# Side-chain swaps in an antibody against ribosome-binding factor A

The target is ribosome-binding factor A from Bacteroidota.

Target sequence: METKRQQKVARLLQKELAEIFQNETHLTSNQDLITVTQVNISKDLSVVRVFLSIFSTKDKMLTLNLINDKKKEIRFKLGQRIKNQLRAVPELIFYLDDTLDHLENIDNLLKK

Starting antibody Fv, numbered sequentially along each chain: VH: EVQLVQSGAEVKKPGSSVKVSCKASGGNFRNYADSWVRQAPGQGLEWMGVIFPYQDHADYAQKFQGRVTITADESTSTAYMELSSLRSEDTAVYYCARIDLSRAHWAFDYWGQGTLVTVSS VL: NFMLTQPHSVSESPGKTVTISCTRSSGSIGSGPVQWYQQRPGSAPTTVIYRNNERPSGVPDRFSGSIDSSSNSASLTISGLKTEDEADYYCQSFDLNVFDYVFGGGTKLTVL

Modelled complex:
């Protein structure tokens, strides 16, 4: 069960990470659309699990691997954005989430 | 094609630990995560945890947090699951199950043959 | 956290059609893709359906999957039953909120 602090921090991190991916097209290809669909943060606020939906003209794993190779840079940018709200920047772990890729198919299956 | 071959059956005493290996042939380790699922005799499947070797990160089911450790060795393409403080209820077949991260749907795409661990005094 | 509930057993004659249900206890069945695994006696599980209704290569088209919003459930349908289909069947979904793989309790299919 998440505390109110965990929930507040999770919402902050989701917003700030979404803006980082939106504004920093050099992290991947400028043809990639990256959505932060959910974040999950540890109780001690030391680790955040970041779930990404990736719309890419190339291999989604290629894009995820590029993001992982740039974790340090992403974490640094996050730290600049949250320095007045959190004492330490959490470690980032990135996961693929394909839910957005299949929303229309799910909607079609449910209508029957 | 990916094949997963697990270490052999083990008999353990209560209070001890067991470490099961799962060697993969094929595939790029950056594209896979390795999960562990157990099945007690006559029972269903129970997820224990997963390792993402490229990120050097493991996630554990709440039930096993503190008793299970999942690791991977890239040089040998082998994942390991260690379960400590064994009890008779831990008697089960332990499967490694591999997730193809390139498919992005969190399904277990490949399964090892299973390793029977028997805990008895 | 949600549970997936399956009937304990189902049976049907060769050549007929069987449907195995998988009911989600909370949240929409459509919010997480459903997989189905077949486990023959003494063997490891194998995937027969992923992402609600997709078949891996080599799985016969007589296996099909669906989801239904009114019952909040997924279904595995096997038509043209063969004696080789006699096995245990498990549904599975993933809970992003708590990062957990959720299995149904399993259904023993008997082909009489």
């Amino acid at each position: 069960m998440e505390t109110k602090r965990q929930q507040k921090v999770a919402r902050l991190l989701q917003k700030e990470l979404a803006e980082i991916f939106q504004n920093e097209t050099h992290l991947t290809s400028n043809q990639d659309l990256i959505t932060v669909t959910q974040v999950n943060i540890s109780k001690d606020l030391s680790v955040v699990r970041v779930f990404l939906s990736i719309f890419s003209t190339k291999d989604k794993m290629l894009t995820l691997n590029l993001i992982n190779d740039k974790k340090k840079e992403i974490r640094f940018k996050l730290g600049q954005r949250i320095k007045n709200q959190l004492r330490a920047v959490p470690e980032l772990i990135f996961y693929l989430d394909d839910t957005l890729d299949h929303l229309e198919n799910i909607d079609n299956l449910l209508k029957k | 094609e990916v094949q997963l071959v697990q270490s052999g059956a083990e008999v353990k005493k209560p209070g001890s630990s067991v470490k099961v290996s799962c060697k993969a042939s094929g595939g790029n380790f950056r594209n896979y995560a390795d999960s562990w699922v157990r099945q007690a005799p006559g029972q269903g499947l129970e997820w224990m945890g997963v390792i993402f070797p490229y990120q050097d990160h493991a996630d554990y089911a709440q039930k096993f947090q503190g008793r299970v450790t999942i690791t991977a060795d890239e040089s040998t393409s082998t994942a390991y699951m260690e379960l400590s403080s064994l009890r008779s209820e831990d008697t089960a077949v332990y499967y490694c199950a591999r997730i193809d991260l390139s498919r992005a749907h969190w399904a277990f795409d490949y399964w090892g043959q299973g390793t029977l661990v028997t805990v008895s005094s | 956290n949600f549970m997936l509930t399956q009937p304990h057993s189902v049976s049907e004659s060769p050549g007929k059609t069987v449907t195995i249900s998988c009911t989600r206890s909370s949240g929409s069945i459509g919010s997480g893709p459903v997989q189905w695994y077949q486990q023959r006696p003494g063997s490891a599980p194998t995937t027969v359906i992923y992402r609600n209704n997709e078949r891996p290569s080599g799985v016969p088209d007589r296996f099909s999957g669906s989801i239904d919003s009114s019952s909040n459930s997924a279904s595995l349908t096997i038509s043209g039953l063969k004696t080789e289909d006699e096995a245990d069947y498990y549904c599975q979904s993933f809970d992003l909120n708590v990062f957990d793989y959720v299995f149904g309790g399993g259904t023993k299919l008997t082909v009489l």

All structures and binding outcomes here come from computation, not from experiment.

## CDR-H2 and the CDR3 loops

The first variant, heavy-chain H57F + S102F, comes out far behind the start in the prediction. Originally, His57 in CDR-H2 rests against target Ile93, and Ser102 in CDR-H3 against target Met61. Phenylalanine adds bulk and removes hydrogen-bonding groups at both sites, but the variant cannot be placed reliably on the target, so neither swap can be singled out.

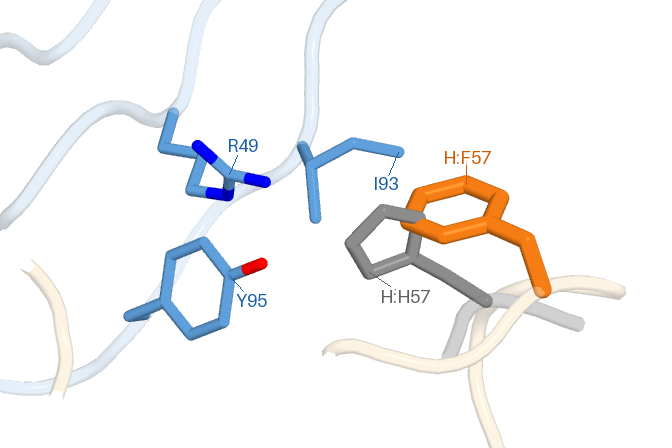
Heavy-chain H57F is laid onto the earlier pose near target Arg49, Ile93 and Tyr95, with the old side chain gray, the new one orange and target residues blue. Here and below, any dashes link polar atoms that lie close in one sampled model; the text goes by what most predictions agree on, which may be fewer bonds.

With heavy-chain H105D + light-chain L96T, predicted binding is stronger, and this becomes the best design so far. In CDR-L3, Leu96 lies against target Gln38 and Phe51. Thr96 keeps the Phe51 contact and adds hydrogen bonds to target Gln38 and, through its own backbone, Asn40, although light-chain Arg51 loses its bond to target His102. A compact, branched side chain may fit this partly polar strand better. Heavy-chain position 105 makes no steady contact in either form but could contribute indirectly.

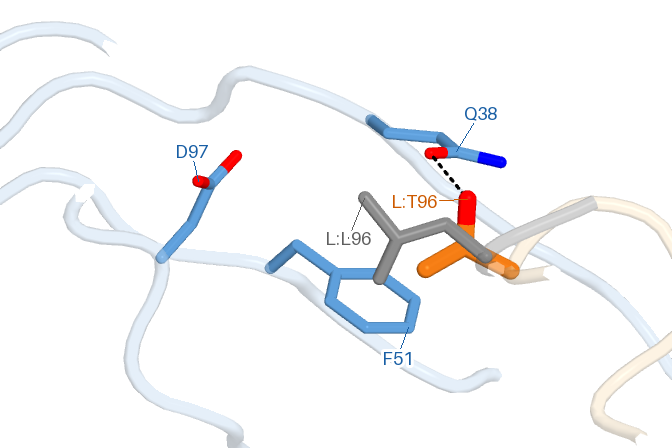
Light-chain L96T is shown with target Gln38, Phe51 and Asp97.

Light-chain T96N + N97T is computed to be unfavorable and is dropped. Both positions keep their backbone hydrogen bonds to target Asn40, but both lose their bonds to target Gln38. The loop holds the same two polar residues in reverse order, which suggests that their shape and placement matter more than polarity alone.

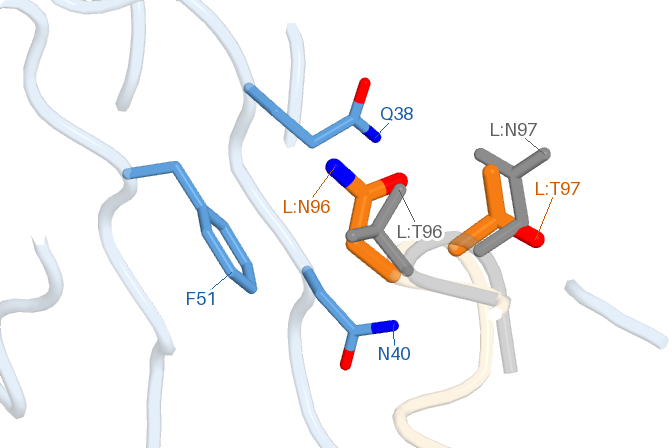
Light-chain T96N + N97T appears beside target Gln38, Asn40 and Phe51.

## The heavy-chain loops along the target's helix and strand

Heavy-chain R30I + F52I has a negative predicted effect. Arg30 in CDR-H1 forms a salt bridge with target Asp69 and leans on Asn65, whereas the uncharged Ile30 only grazes Asn65. In CDR-H2, Ile52 still meets target Tyr95, as Phe52 does. The missing salt bridge is a plausible cost, though other contacts go too, including that of heavy-chain Leu101 with target Met61.

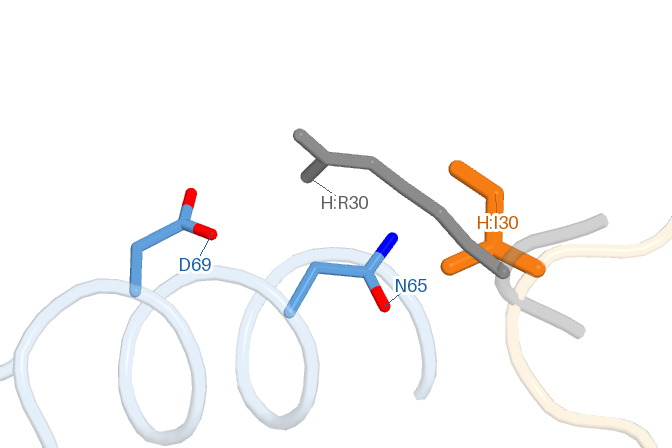
Heavy-chain R30I is shown with target Asn65 and Asp69.

Heavy-chain S102N + A107G comes out ahead in the prediction, and both swaps are carried forward. Ser102 simply touches target Met61. Asn102 keeps that contact and hydrogen bonds to target Asp59 and the backbone of Lys60 and Met61. An amide can both donate and accept hydrogen bonds, which probably suits this junction of loop and helix.

The pose also shifts: heavy-chain His57 gains a hydrogen bond to target Tyr95 and heavy-chain Ala104 pairs backbones with target Asp98, while heavy-chain Gln55 loses its bond to target Lys71. Position 107 has no steady target contact, but glycine might help CDR-H3 settle, so the credit belongs to the pair.

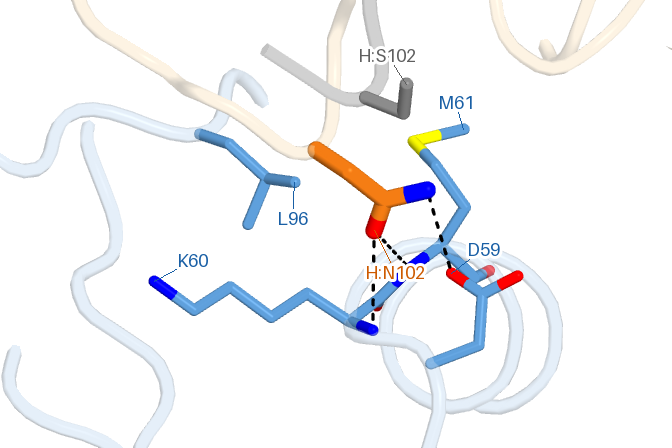
Heavy-chain S102N is drawn with target Asp59, Lys60, Met61 and Leu96.

For heavy-chain F52M + Q55D, predicted binding is much weaker. In the best design so far, Phe52 sits against target Tyr95 and Gln55 hydrogen bonds to the backbone of target Phe94. Methionine lacks the flat ring, and aspartate is shorter than glutamine and lacks its hydrogen-bond donor. Either loss could matter, but no trustworthy pose emerges to show which.

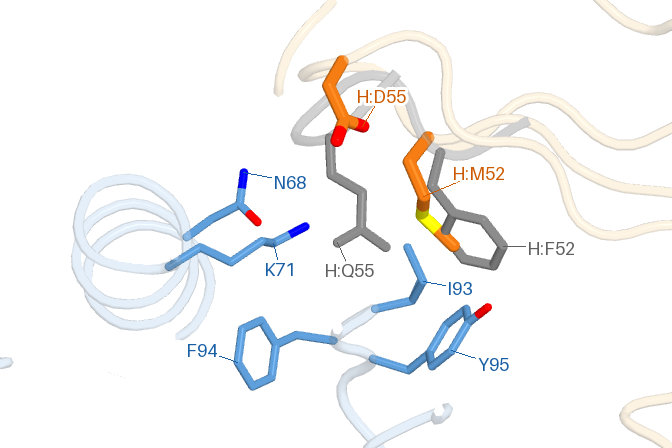
Heavy-chain F52M + Q55D is laid onto the earlier pose near target Asn68, Lys71, Ile93, Phe94 and Tyr95.

## In and around CDR-L3 and CDR-H3

Light-chain P33E + F99E is computed to be highly unfavorable. Pro33 in CDR-L1 touches target Thr99, and Phe99 in CDR-L3 nestles among target Arg49, Phe51 and Tyr95. Glutamate might seem a good partner for that arginine, but it probably cannot replace a ring against two aromatic neighbors. The variant's placement is too uncertain to describe new contacts.

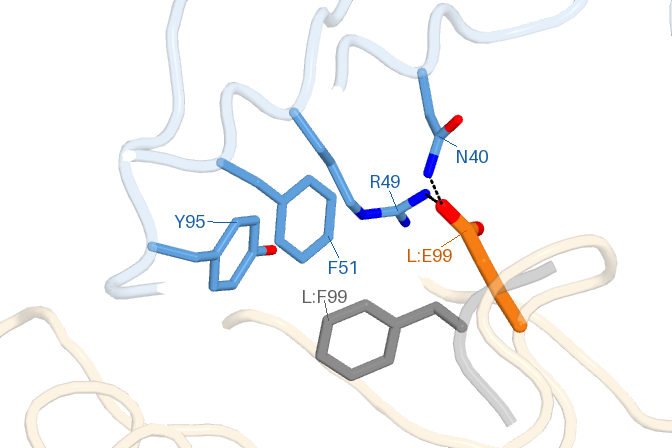
Light-chain F99E is shown with target Asn40, Arg49, Phe51 and Tyr95.

Heavy-chain R103S + light-chain F99G falls far behind in the prediction, with no dependable pose. Arg103 only brushes target Asp98, whereas glycine at light-chain 99 removes the whole ring from the patch around target Phe51. The lost ring is the likelier cause, though the pairing leaves that unproven.

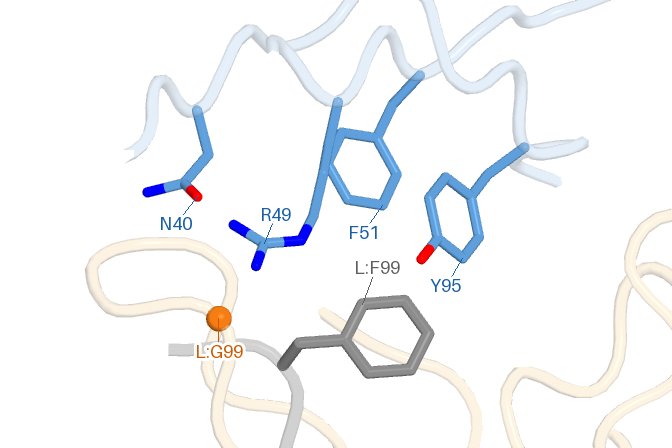
Light-chain F99G appears beside target Asn40, Arg49, Phe51 and Tyr95.

The predicted effect of heavy-chain I99E + light-chain Y101F is positive, making this the best design so far. One swap puts an acidic group into CDR-H3, and the other removes a hydroxyl from CDR-L3. Neither position touches the target steadily before or after, so the contacts do not explain the gain.

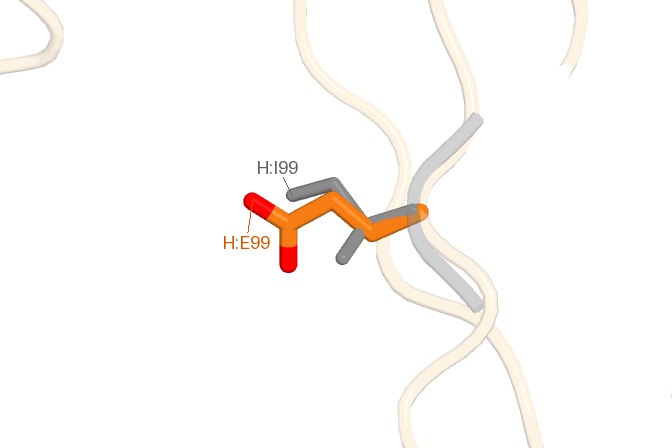
Heavy-chain I99E is shown with no target residue close enough to draw.

Heavy-chain N102Y + light-chain P33I leaves predicted binding about the same and is not kept. Tyr102 preserves the hydrogen bond to target Asp59, lies along Asp59, Lys60 and Met61, and bonds to Lys60 through its own backbone. Broader packing may offset the loss of asparagine's bond to the Met61 backbone. Ile33 meets target Thr99, as proline does.

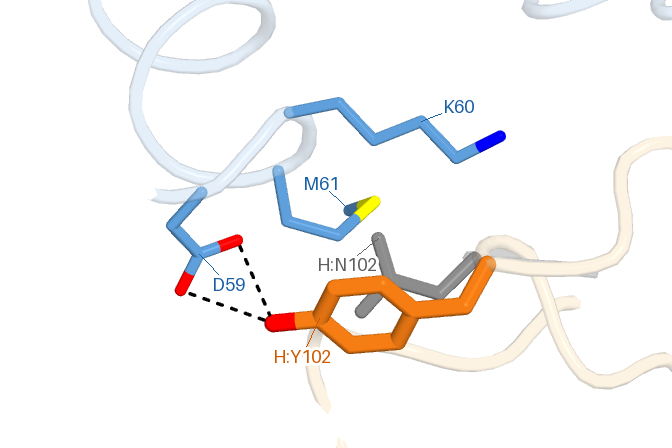
Heavy-chain N102Y is drawn with target Asp59, Lys60 and Met61.

## Around target Arg49, Tyr95 and Met61

With heavy-chain N31E + light-chain F99T, predicted binding is far weaker, and the complex has no reliable arrangement. Asn31 in CDR-H1 touches target Met61, where a charge may be unwelcome. Threonine is probably too small to span target Arg49, Phe51 and Tyr95 as Phe99 does. Different replacements of this ring share the same outcome, although each comes with a second swap.

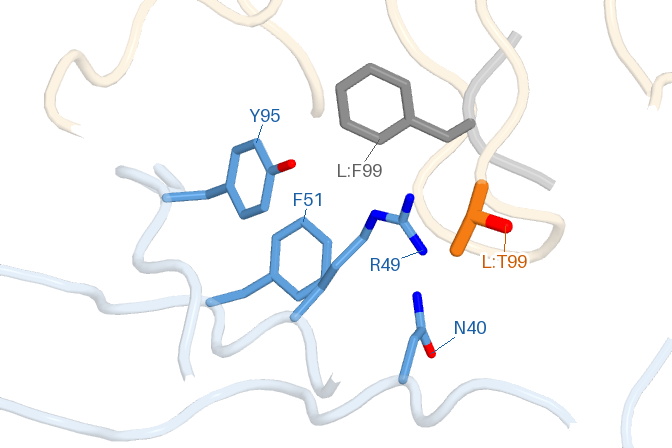
Light-chain F99T is shown near target Asn40, Arg49, Phe51 and Tyr95.

Heavy-chain H57W + light-chain G30D has a large negative predicted effect and yields no credible pose. His57 touches target Ile93 and hydrogen bonds to Tyr95, while Gly30 in CDR-L1 has no steady contact. Together with H57F, this hints that position 57 has little room for a larger ring, though replacing glycine could also disturb CDR-L1.

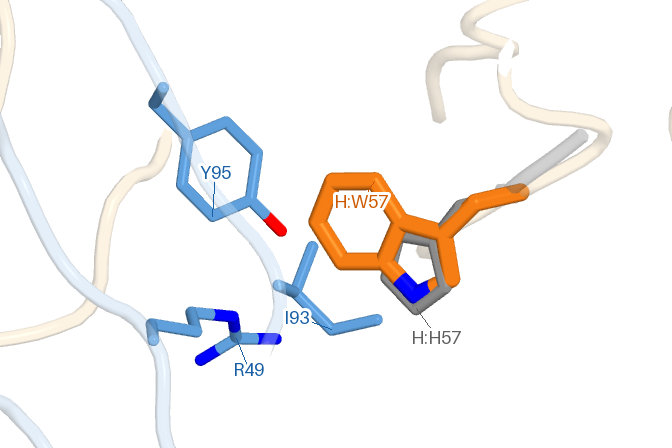
Heavy-chain H57W is laid onto the earlier pose beside target Arg49, Ile93 and Tyr95.

Heavy-chain D59E + N102M comes out behind in the prediction. In CDR-H2, Glu59 retains aspartate's salt bridge to target Arg49 and hydrogen bond to target Tyr95. Met102 touches target Asp59 and Met61 but makes none of asparagine's hydrogen bonds, which seems the more likely cost. Heavy-chain Tyr54 also loses its backbone bond to target Asn68.

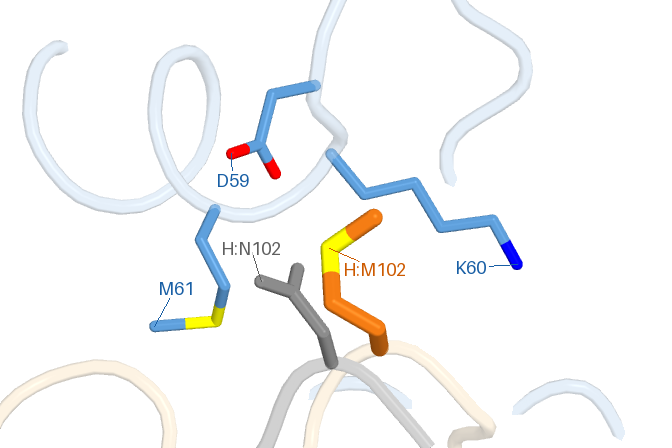
Heavy-chain N102M appears with target Asp59, Lys60 and Met61.

## Around target Phe51 and Asp97

Light-chain P33Y + T96V is computed to be roughly neutral, so the best design so far stands. Tyr33 trades proline's contact with target Thr99 for one with His102. Val96 loses threonine's hydrogen bond to target Gln38, yet touches Gln38 and Phe51 and keeps the backbone bond to Asn40. Valine and threonine are nearly the same shape, so shape may count for more here than the hydroxyl.

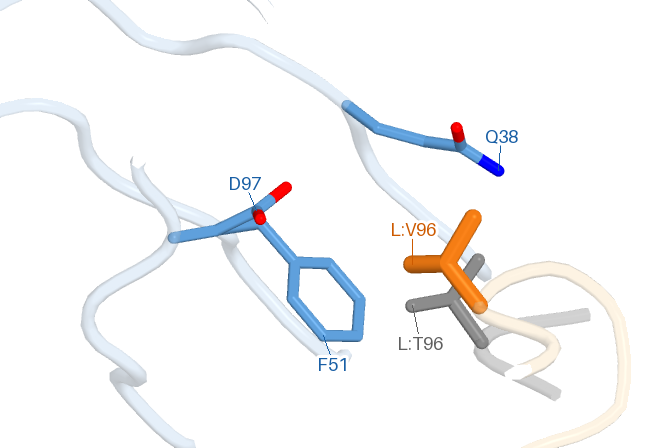
Light-chain T96V is shown with target Gln38, Phe51 and Asp97.

Predicted binding is weaker for heavy-chain W106K + light-chain S31R. Trp106 in CDR-H3 covers target Phe51, Tyr95 and Asp97 and hydrogen bonds to Asp97. Lys106 makes only a hydrogen bond to the backbone of target Leu96. The pose shifts, and light-chain Thr96 loses its bond to target Gln38. Light-chain position 31 merely skims the target in either form, so losing the broad ring is the likelier explanation.

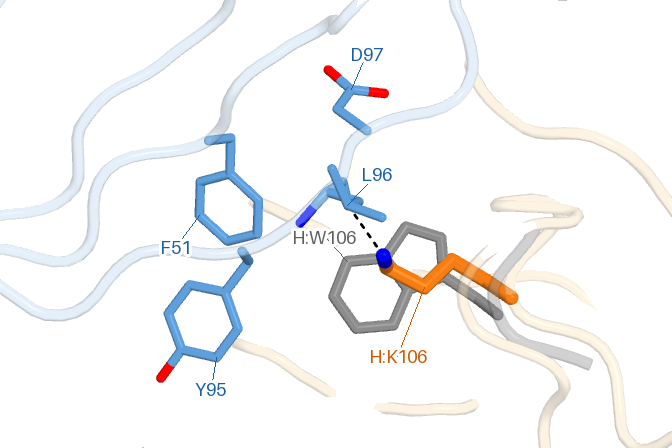
Heavy-chain W106K is drawn with target Phe51, Tyr95, Leu96 and Asp97.

Heavy-chain L101F + W106H is computed to be very unfavorable. Leu101 touches target Met61, and Phe101 extends to Leu64 and Leu96 as well. His106 keeps target Phe51 and bonds to the Leu96 backbone, but gives up Tyr95 and Asp97. In the shifted pose, heavy-chain Arg30 gains a salt bridge to target Asp69, while heavy-chain Tyr54 leaves Met61 and Leu64. Phe101 may be crowding Tyr54 out, and the new contacts apparently do not repay those lost.

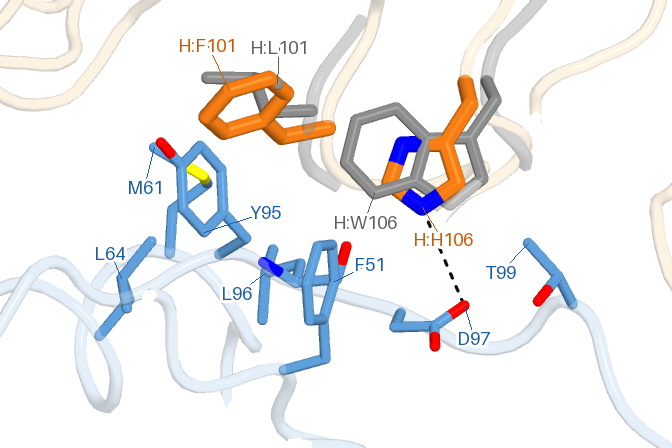
Heavy-chain L101F + W106H appears with target Phe51, Met61, Leu64, Tyr95, Leu96 and Asp97.

## The whole interface

The best design overall carries heavy-chain I99E + S102N + H105D + A107G and light-chain L96T + Y101F. It comes out far ahead of the start in the prediction, with a confidently modelled interface.

Final design: VH: EVQLVQSGAEVKKPGSSVKVSCKASGGNFRNYADSWVRQAPGQGLEWMGVIFPYQDHADYAQKFQGRVTITADESTSTAYMELSSLRSEDTAVYYCAREDLNRADWGFDYWGQGTLVTVSS VL: NFMLTQPHSVSESPGKTVTISCTRSSGSIGSGPVQWYQQRPGSAPTTVIYRNNERPSGVPDRFSGSIDSSSNSASLTISGLKTEDEADYYCQSFDTNVFDFVFGGGTKLTVL

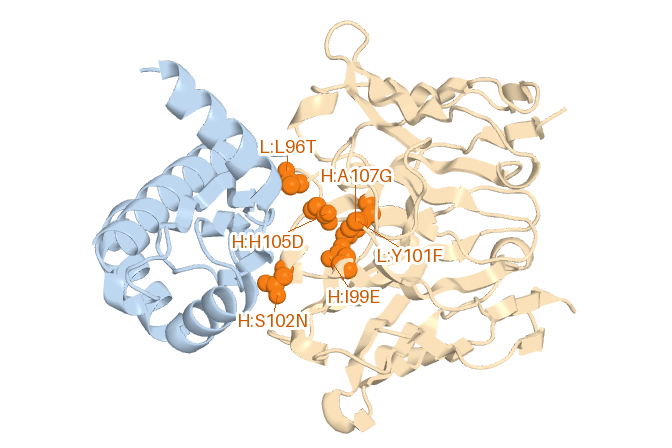
The final complex shows the target in pale blue and the binder in pale orange, with side chains that differ from the start as orange spheres.

The predictions favor an aromatic center over target Phe51 and Tyr95, supplied by light-chain Phe99 and heavy-chain Trp106, with heavy-chain Phe52 also against Tyr95. Beside it, heavy-chain His57 hydrogen bonds to target Tyr95, the acidic heavy-chain Asp59 pairs with target Arg49, and heavy-chain Gln55 reaches the backbone of target Phe94. Heavy-chain Tyr54 and Leu101 cover Met61 on the target's helix.

At the edges, they favor a side chain at heavy-chain 102 that can hydrogen bond to target Asp59, such as asparagine or tyrosine, and a small branched one at light-chain 96, such as threonine or valine. Light-chain 33 appears to tolerate several uncharged residues.

Because the swaps come in pairs, these preferences are inferences. With that caution, the predictions argue against shrinking or charging the central aromatics, enlarging heavy-chain His57, or leaving heavy-chain 102 without a polar group.